# Shaping a minibinder for a tyrosine recombinase domain

A methionine, with its flexible, sulfur-bearing side chain, stood out in the binding site on this Tyr recombinase domain-containing protein. Together with nearby leucines and aromatic rings, it formed a hydrophobic patch bordered by acidic residues.

Target sequence: MNLEQHDTRDDMKVWLSIGEVEELLDAADSQQKRIALSLGAHCGLRSHEVLDVAPEHVVDTDAGPMLRVWHGKGDKYRETPIPRDLFTTVRTLDEFRDAPSSDSLLNITSTRSLRRWVESTAEQLADDTGERGWRYLSFHDLRRTWATNLRSADVDAMLVCDWGGWNDLETFLDHYKGKHSPDAQKRERGKADWL

Starting minibinder, 79 residues: MSYEEMLEILEEGADNPGKYSEEELKRILRAGFNFFVRLVLNGFKKEAKIMAEKILRFAEKSGNEKLAKAFEQWLKKNQ

This is the structural model for those sequences.
């Protein structure tokens, strides 16, 4: 993981590698928590957007599985890619739950509850791995991680901006410019065999 | 593609939008957007402002109001 001190606070910005995102998702102690964290880390959702996700919002398209975000910032509609396995999980839950496909997927109704899910999962990882950086992880860091990992994979910046639903270029650039991802740094370090 | 080549493509596209299909206009806009992002991320502020001005005009002439507003706002904040 990469850490950066906030300019005006003792808080740290956190960037996870793809492998560390998988560690986080595997450390989630319920399917509800795993889905919520995956919506942040793999779909780039904001915390309040995660609360609104319903099974009818995932769709299979010619471009692959997509998540429709109906009430983004400024009440703006967008679509963002969703991993195939998460898409399948959401559709399976919809089939077997006794609720309309329009009802929220998650049982929580507040971003405070989502914050506690991130904090408890990250605390467990800090204890299990000895990596203290986990204790700085926030839900917003998952959206940061999502944008930076897409940049490191050379995904088109205009698409990342559209998928993430940034209406302000300065805010987009702040998320997209982050530190070089852990995977990008590992790749460049590997060019120097003494490191 | 060089910086000057990208500026020329944006200017020509903005002058003659009717010569291009919707698909071609989207490709030009994406190329300009990605070039702009690289300029900002590498600290080339003067070059980024010039590119943003050309993208703004291109977006206006090709009817992309969302990106025109986004670049107009960015230029106002980064004068």
């Amino acid at each position: 993981m990469n850490l950066e001190q906030h300019d005006t606070r003792d808080d740290m910005k956190v960037w996870l590698s793809i492998g560390e995102v998988e560690e986080l998702l595997d450390a989630a102690d319920s399917q509800q928590k795993r889905i919520a964290l995956s919506l942040g880390a793999h779909c780039g959702l904001r915390s309040h957007e995660v609360l609104d996700v319903a099974p009818e919002h995932v769709v299979d398209t010619d471009a692959g599985p997509m998540l429709r975000v109906w009430h983004g910032k400024g009440d703006k509609y967008r679509e963002t890619p969703i991993p195939r396995d998460l898409f399948t999980t959401v559709r399976t839950l919809d089939e077997f739950r006794d609720a309309p496909s329009s009802d929220s997927l998650l049982n929580i109704t507040s971003t405070r509850s989502l914050r506690r899910w991130v904090e408890s999962t990250a605390e467990q990882l800090a204890d299990d791995t000895g990596e203290r950086g986990w204790r700085y992880l926030s839900f917003h860091d998952l959206r940061r991680t999502w944008a930076t990992n897409l940049r490191s994979a050379d995904v088109d910046a205009m698409l990342v901006c559209d998928w993430g639903g940034w209406n302000d270029l300065e805010t987009f650039l702040d998320h997209y410019k982050g530190k070089h991802s852990p995977d990008a740094q590992k790749r460049e370090r590997g060019k120097a065999d003494w490191l | 593609m060089s910086y000057e080549e990208m500026l020329e493509i944006l200017e020509e596209g903005a002058d003659n939008p009717g010569k291009y299909s919707e698909e071609e206009l989207k490709r030009i806009l994406r190329a300009g957007f990605n070039f702009f992002v690289r300029l900002v991320l590498n600290g080339f502020k003067k070059e980024a402002k010039i590119m943003a001005e050309k993208i703004l005009r291109f977006a206006e002439k090709s009817g992309n109001e969302k990106l025109a507003k986004a670049f107009e706002q960015w230029l106002k904040k980064n004068q």

Every structure described here was computed, and each verdict on binding was a prediction drawn from a modeled interface rather than a measurement.

At the start, the binder's helix 2 lay across that methionine, Met158, and target residues Ala157, Leu169 and Leu173. Helix 4 also met Leu169, along with its acidic neighbors Asp168 and Glu170. Each candidate was built from and compared with the best design up to that point, called the parent sequence. All substitutions were in the binder.

## Candidate 1: p.Asn78Leu

With p.Asn78Leu, predicted binding was much weaker. Asn78, in the loop after helix 4, had hydrogen-bonded to target Glu170. Leucine's side chain cannot donate that bond, which may explain why the variant could not be placed reliably on the target.

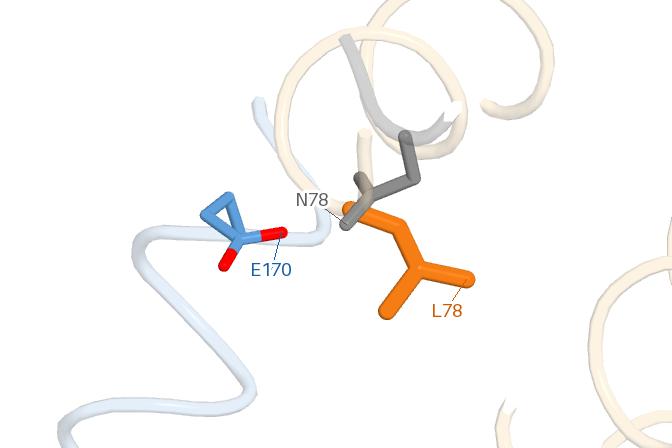
The p.Asn78Leu variant laid onto the parent's pose near target Glu170, with the old side chain gray, the new one orange and target residues blue. Here and below, any dashes link polar atoms that lie close in one sampled model; the text goes by what most predictions agree on, which may be fewer bonds.

## Candidate 2: p.Val40Met and p.Leu67Val

Combining p.Val40Met and p.Leu67Val gave a poorer predicted binder. The pose shifted: on helix 2, Val40 had rested against target Leu173, whereas Met40 met Asp168 and Leu169. On helix 4, Leu67 had grazed target Met158, while Val67 made no consistent contact. Either change in size could have been responsible.

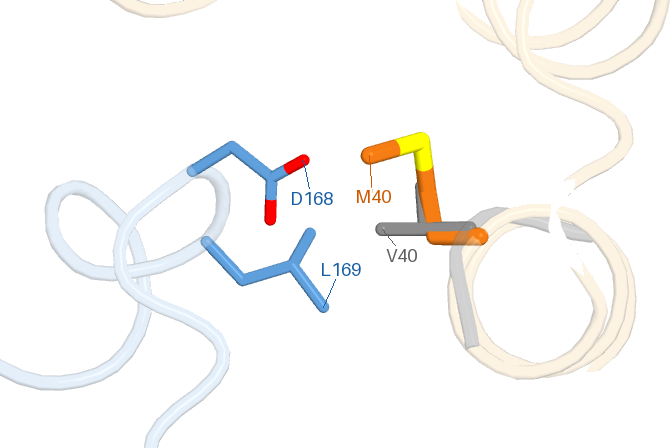
The p.Val40Met site beside target Asp168 and Leu169, with the old binder laid onto the new pose.

## Candidate 3: p.Asn34Asp and p.Asn78Leu

The pair p.Asn34Asp and p.Asn78Leu brought a large predicted loss and no dependable pose. Asn34 on helix 2 had hydrogen-bonded to target Asp156 and the backbone of Ala157. Aspartate would put a negative charge beside another, but p.Asn78Leu had already been very costly alone, so the effect at position 34 remained unknown.

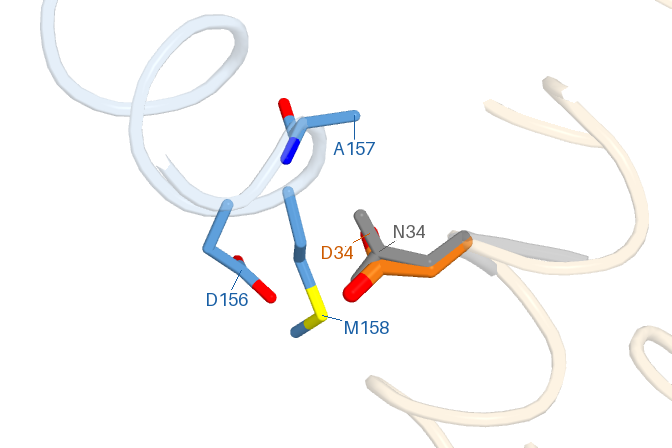
The p.Asn34Asp site overlaid on the parent's pose, near target Asp156, Ala157 and Met158.

## Candidate 4: p.Arg30Leu and p.Lys77Met

Predicted binding was far weaker with p.Arg30Leu and p.Lys77Met. Arg30 on helix 2 had leaned on target Met158 and formed a salt bridge with Asp156, while Lys77 on helix 4 had paired with target Asp168. No convincing complex emerged, plausibly because neutral side chains could not replace those charge pairs. Their separate contributions were unresolved.

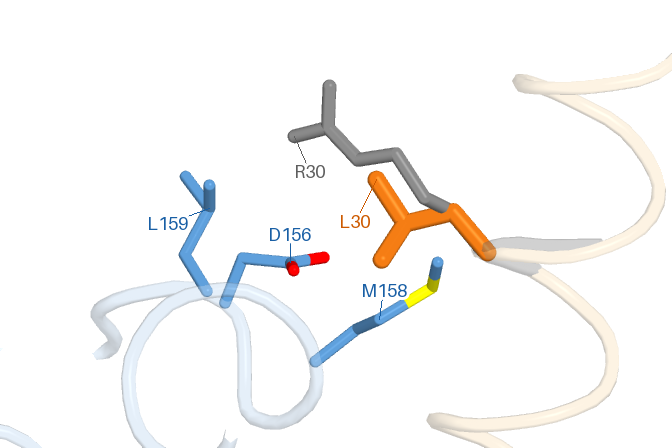
The p.Arg30Leu site overlaid on the parent's pose, beside target Asp156, Met158 and Leu159.

## Candidate 5: p.Phe33Ser

The substitution p.Phe33Ser made a much poorer predicted binder. From helix 2, the Phe33 ring had nestled among target Ala157, Met158, Cys161, Leu169 and Phe172. Small, polar serine presumably could not fill this hydrophobic space, and the binder's placement became uncertain.

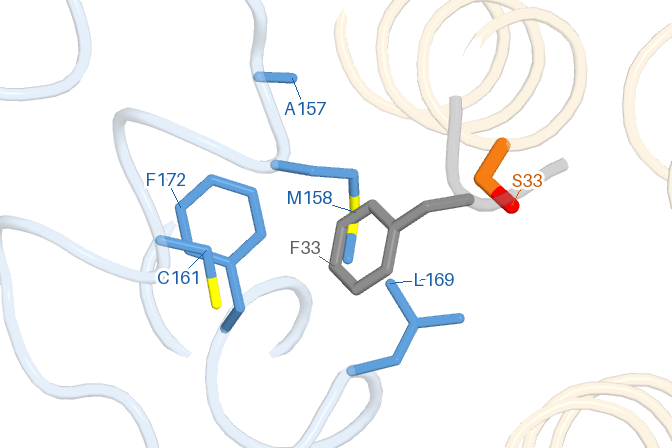
The p.Phe33Ser substitution among target Ala157, Met158, Cys161, Leu169 and Phe172.

## Candidate 6: p.Leu41Asp

After p.Leu41Asp, predicted binding was about the same, and the parent sequence stayed. Leu41 on helix 2 had touched target Arg151, Tyr176 and Lys177. Aspartate kept only Arg151 but formed a salt bridge with it, so the new attraction may have offset the lost packing.

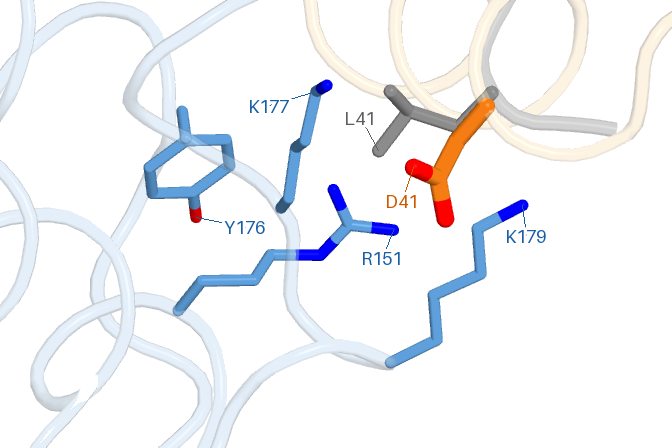
The p.Leu41Asp substitution with target Arg151, Tyr176, Lys177 and Lys179.

## Candidate 7: p.Arg30Val

A predicted loss followed p.Arg30Val. Valine still lay against target Met158 but gave up the salt bridge to Asp156. Elsewhere, binder Asn34 gained a hydrogen bond to the Met158 backbone, and binder Phe36 reached target Leu169. These additions apparently fell short of replacing the charge pair.

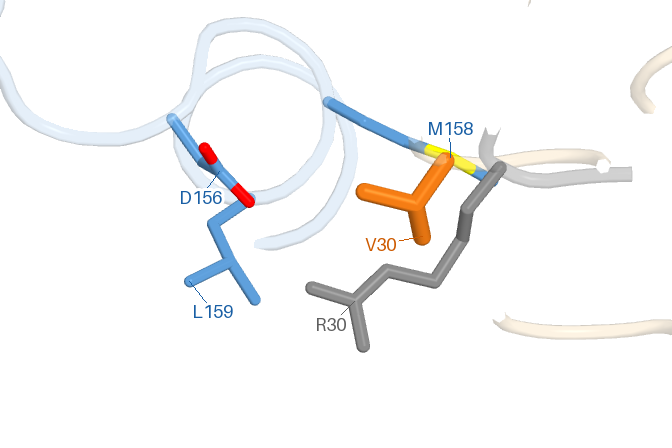
The p.Arg30Val substitution beside target Asp156, Met158 and Leu159.

## Candidate 8: p.Ala70Gln

Introducing p.Ala70Gln gave a better predicted binder, which became the parent sequence. Ala70 on helix 4 had reached only target Leu169. Glutamine kept that contact, extended to Asn167 and hydrogen-bonded to the backbone of Trp166. Its length and amide tip seemed well suited to this target loop, since loops often leave backbone groups free for a partner.

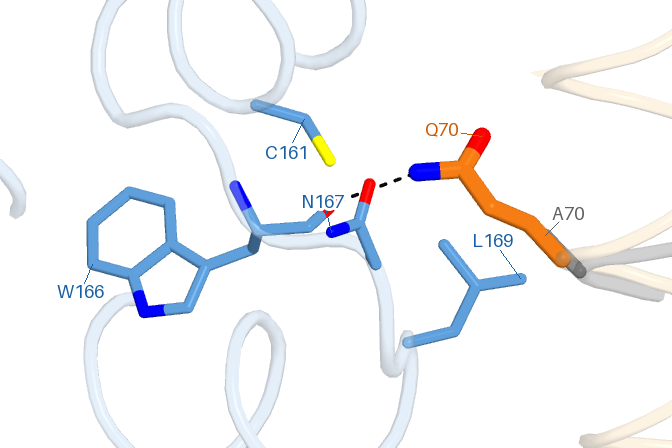
The p.Ala70Gln substitution with target Cys161, Trp166, Asn167 and Leu169.

## Candidate 9: p.Leu67Lys

The substitution p.Leu67Lys left predicted binding essentially unchanged and was not kept. In this parent, Leu67 sat against target Met158. Lysine preserved that contact and added a salt bridge to target Asp162. Such a bridge may only repay the cost of restraining a flexible side chain and pulling charges away from water.

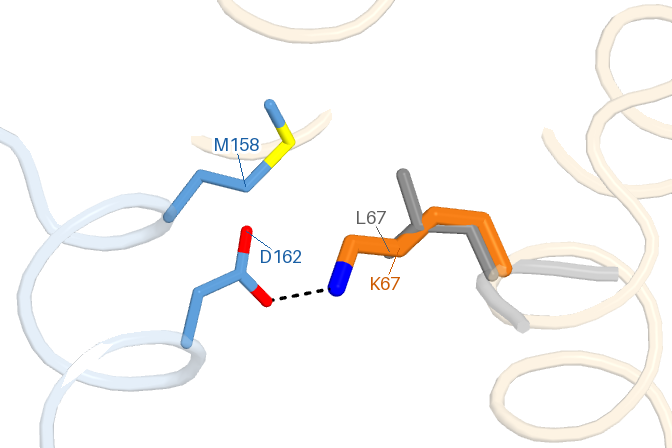
The p.Leu67Lys substitution next to target Met158 and Asp162.

## Candidate 10: p.Glu24Phe and p.Phe36Met

Together, p.Glu24Phe and p.Phe36Met caused a large predicted loss, with no trustworthy pose. Both lay on helix 2, where Glu24 had made no lasting target contact and Phe36 had covered target Leu169 and Leu173. Losing that ring was a plausible cause, although an effect of the new phenylalanine could not be excluded.

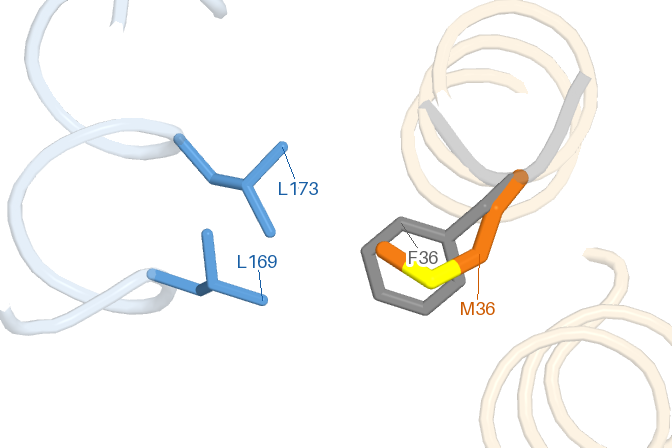
The p.Phe36Met site overlaid on the parent's pose, by target Leu169 and Leu173.

## Candidate 11: p.Trp74Asn

With p.Trp74Asn, the design was a far poorer predicted binder. Trp74 on helix 4 had pressed against target Leu169 and Glu170 while hydrogen-bonding to the latter. Asparagine can also donate hydrogen bonds but offers little hydrophobic surface, which may be why no clear binding arrangement remained.

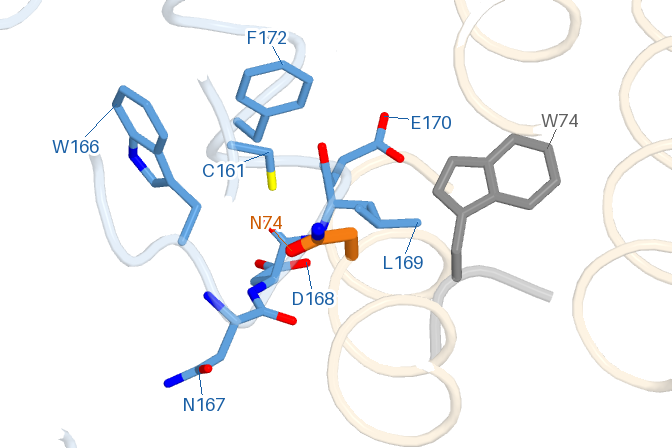
The p.Trp74Asn variant on the parent's pose, with target residues including Asp168, Leu169 and Glu170.

## Candidate 12: p.Phe36Trp

Predicted binding was stronger with p.Phe36Trp, which joined Gln70 in the parent sequence. Tryptophan met the same target residues as phenylalanine, Leu169 and Leu173, so the contacts alone did not explain the gain. Its larger ring system may have covered the leucines more fully.

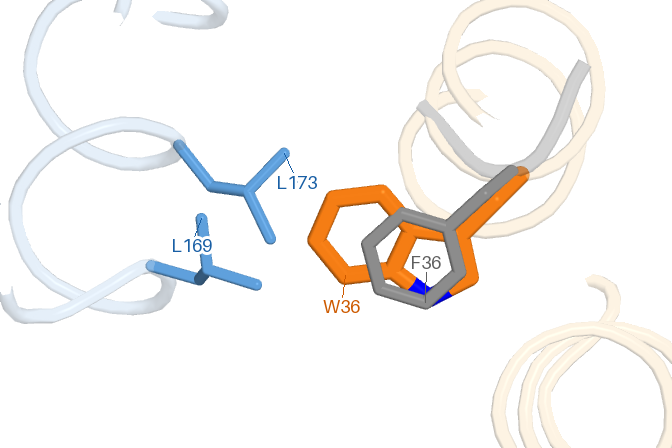
The p.Phe36Trp substitution beside target Leu169 and Leu173.

## Candidate 13: p.Trp74Arg

The substitution p.Trp74Arg produced a steep predicted loss and left the pose unresolved. Arginine could in principle pair with target Glu170, but lacks the broad hydrophobic face that Trp74 had laid against target Leu169. Alongside the asparagine result, this suggested that hydrogen-bonding ability was not enough here.

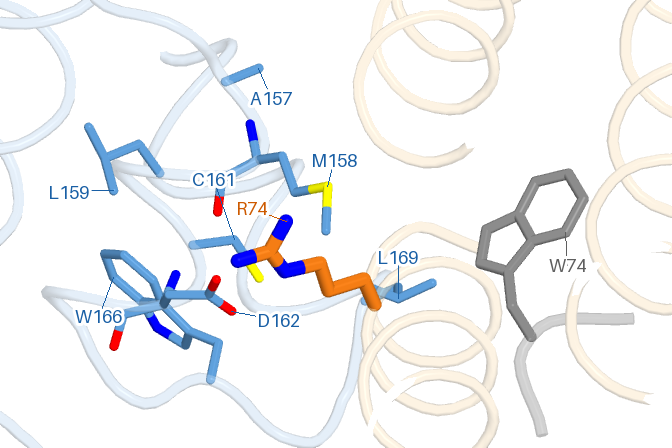
The p.Trp74Arg variant on the parent's pose, with target residues including Met158, Asp162, Trp166 and Leu169.

## Candidate 14: p.Trp36Ile

After p.Trp36Ile, predicted binding was much weaker. Trp36 had spanned target Leu169 and Leu173, but isoleucine held no stable target contact. Binder Leu29 also lost target Met158 and binder Val40 lost Leu173, although binder Leu41 gained target Arg151. The short, branched side chain probably lacked the reach to keep helix 2 well seated.

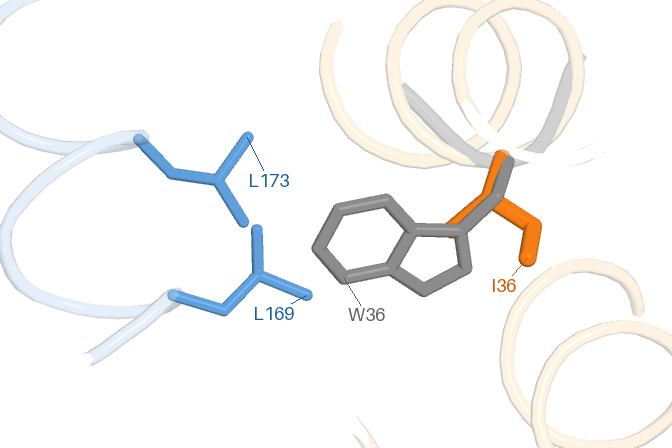
The p.Trp36Ile substitution beside target Leu169 and Leu173.

## Candidate 15: p.Gln70Ala

The reversion p.Gln70Ala gave a poorer predicted binder. Alanine retained target Leu169 but lost Asn167 and the hydrogen bond to the Trp166 backbone. Glutamine's predicted advantage therefore persisted with Trp36 in the binder.

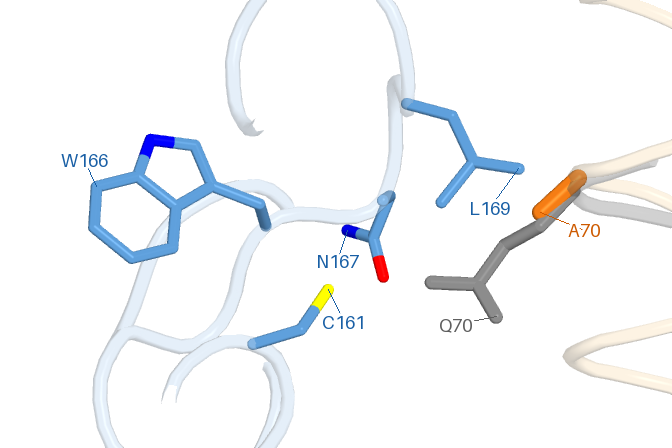
The p.Gln70Ala substitution with target Cys161, Trp166, Asn167 and Leu169.

## Candidate 16: p.Lys26Leu and p.Leu67Arg

Pairing p.Lys26Leu with p.Leu67Arg yielded a predicted gain, and both entered the parent sequence. Position 26 on helix 2 had no regular target contact before or after. Arg67 kept leucine's packing against target Met158 and added a salt bridge to Asp162. Lysine had done likewise without benefit in an earlier parent, so the bridge alone was an incomplete explanation. Arginine's geometry or leucine's tendency to favor helices might have helped, but neither substitution was tested alone.

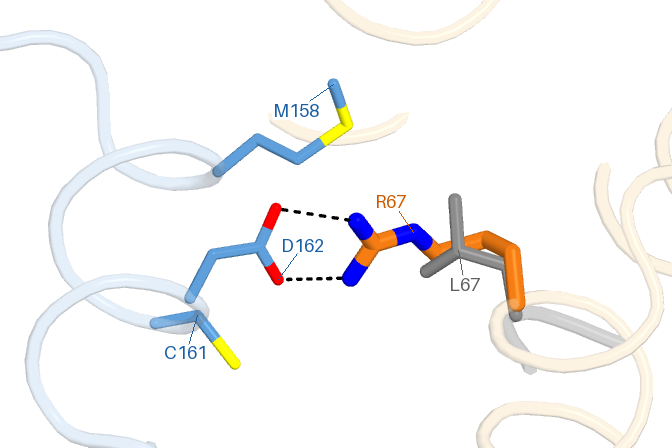
The p.Leu67Arg substitution near target Met158, Cys161 and Asp162.

## Candidate 17: p.Gln70Val

With p.Gln70Val, predicted binding was weaker, and Gln70 stayed. Like alanine, valine touched target Leu169 but lost Asn167 and the Trp166 backbone bond. Binder Leu41 picked up target Tyr176, apparently too little to compensate for releasing the loop.

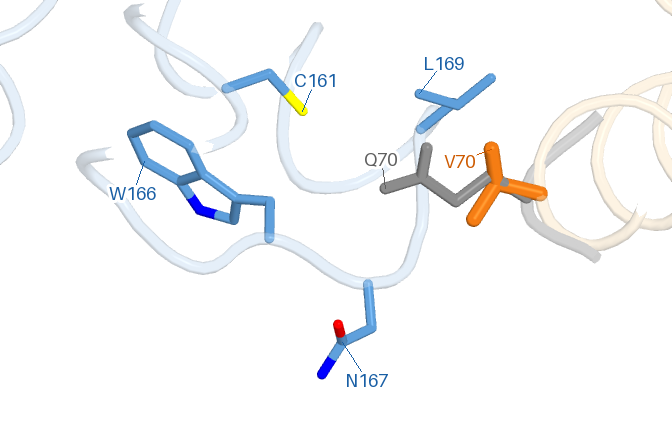
The p.Gln70Val substitution with target Cys161, Trp166, Asn167 and Leu169.

## What this target wants from a binder

Candidate 16 was the best design overall and a far better predicted binder than the start. It carried p.Lys26Leu, p.Phe36Trp, p.Leu67Arg and p.Ala70Gln.

Final sequence: MSYEEMLEILEEGADNPGKYSEEELLRILRAGFNFWVRLVLNGFKKEAKIMAEKILRFAEKSGNEKRAKQFEQWLKKNQ

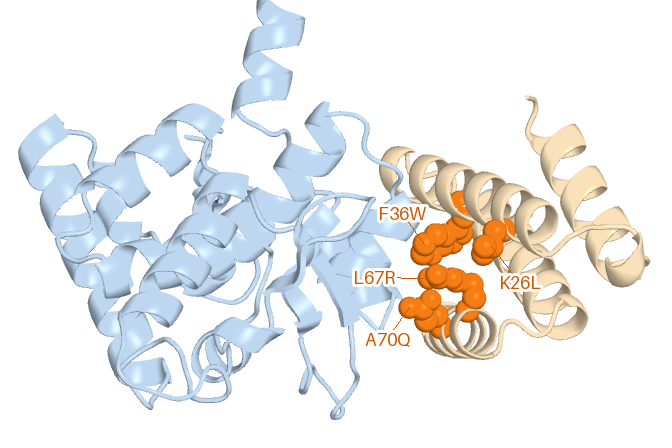
The final complex, with the target pale blue, the binder pale orange and side chains that differ from the start shown as orange spheres.

The predictions favored large aromatic side chains over the hydrophobic patch: binder Phe33 between target Met158 and Phe172, Trp36 across target Leu169 and Leu173, and Trp74 against target Leu169 and Glu170. Binder Leu29, Val37, Val40 and Phe71 completed the packing.

Around that core, they favored hydrogen-bond donors and positive charges. Binder Arg30 and Asn34 engaged target Asp156, Gln70 reached the target's Trp166 backbone, and Asn78 bonded to target Glu170. Binder Lys77 paired with target Asp168, and Lys66 and Arg67 with target Asp162, though their individual value was not isolated. Position 41 accepted either leucine or aspartate.

The predictions argued against replacing the binder's rings at 33, 36 and 74 with smaller or polar groups, and against putting aliphatic side chains at 30, 70 and 78, where the target offered a polar partner.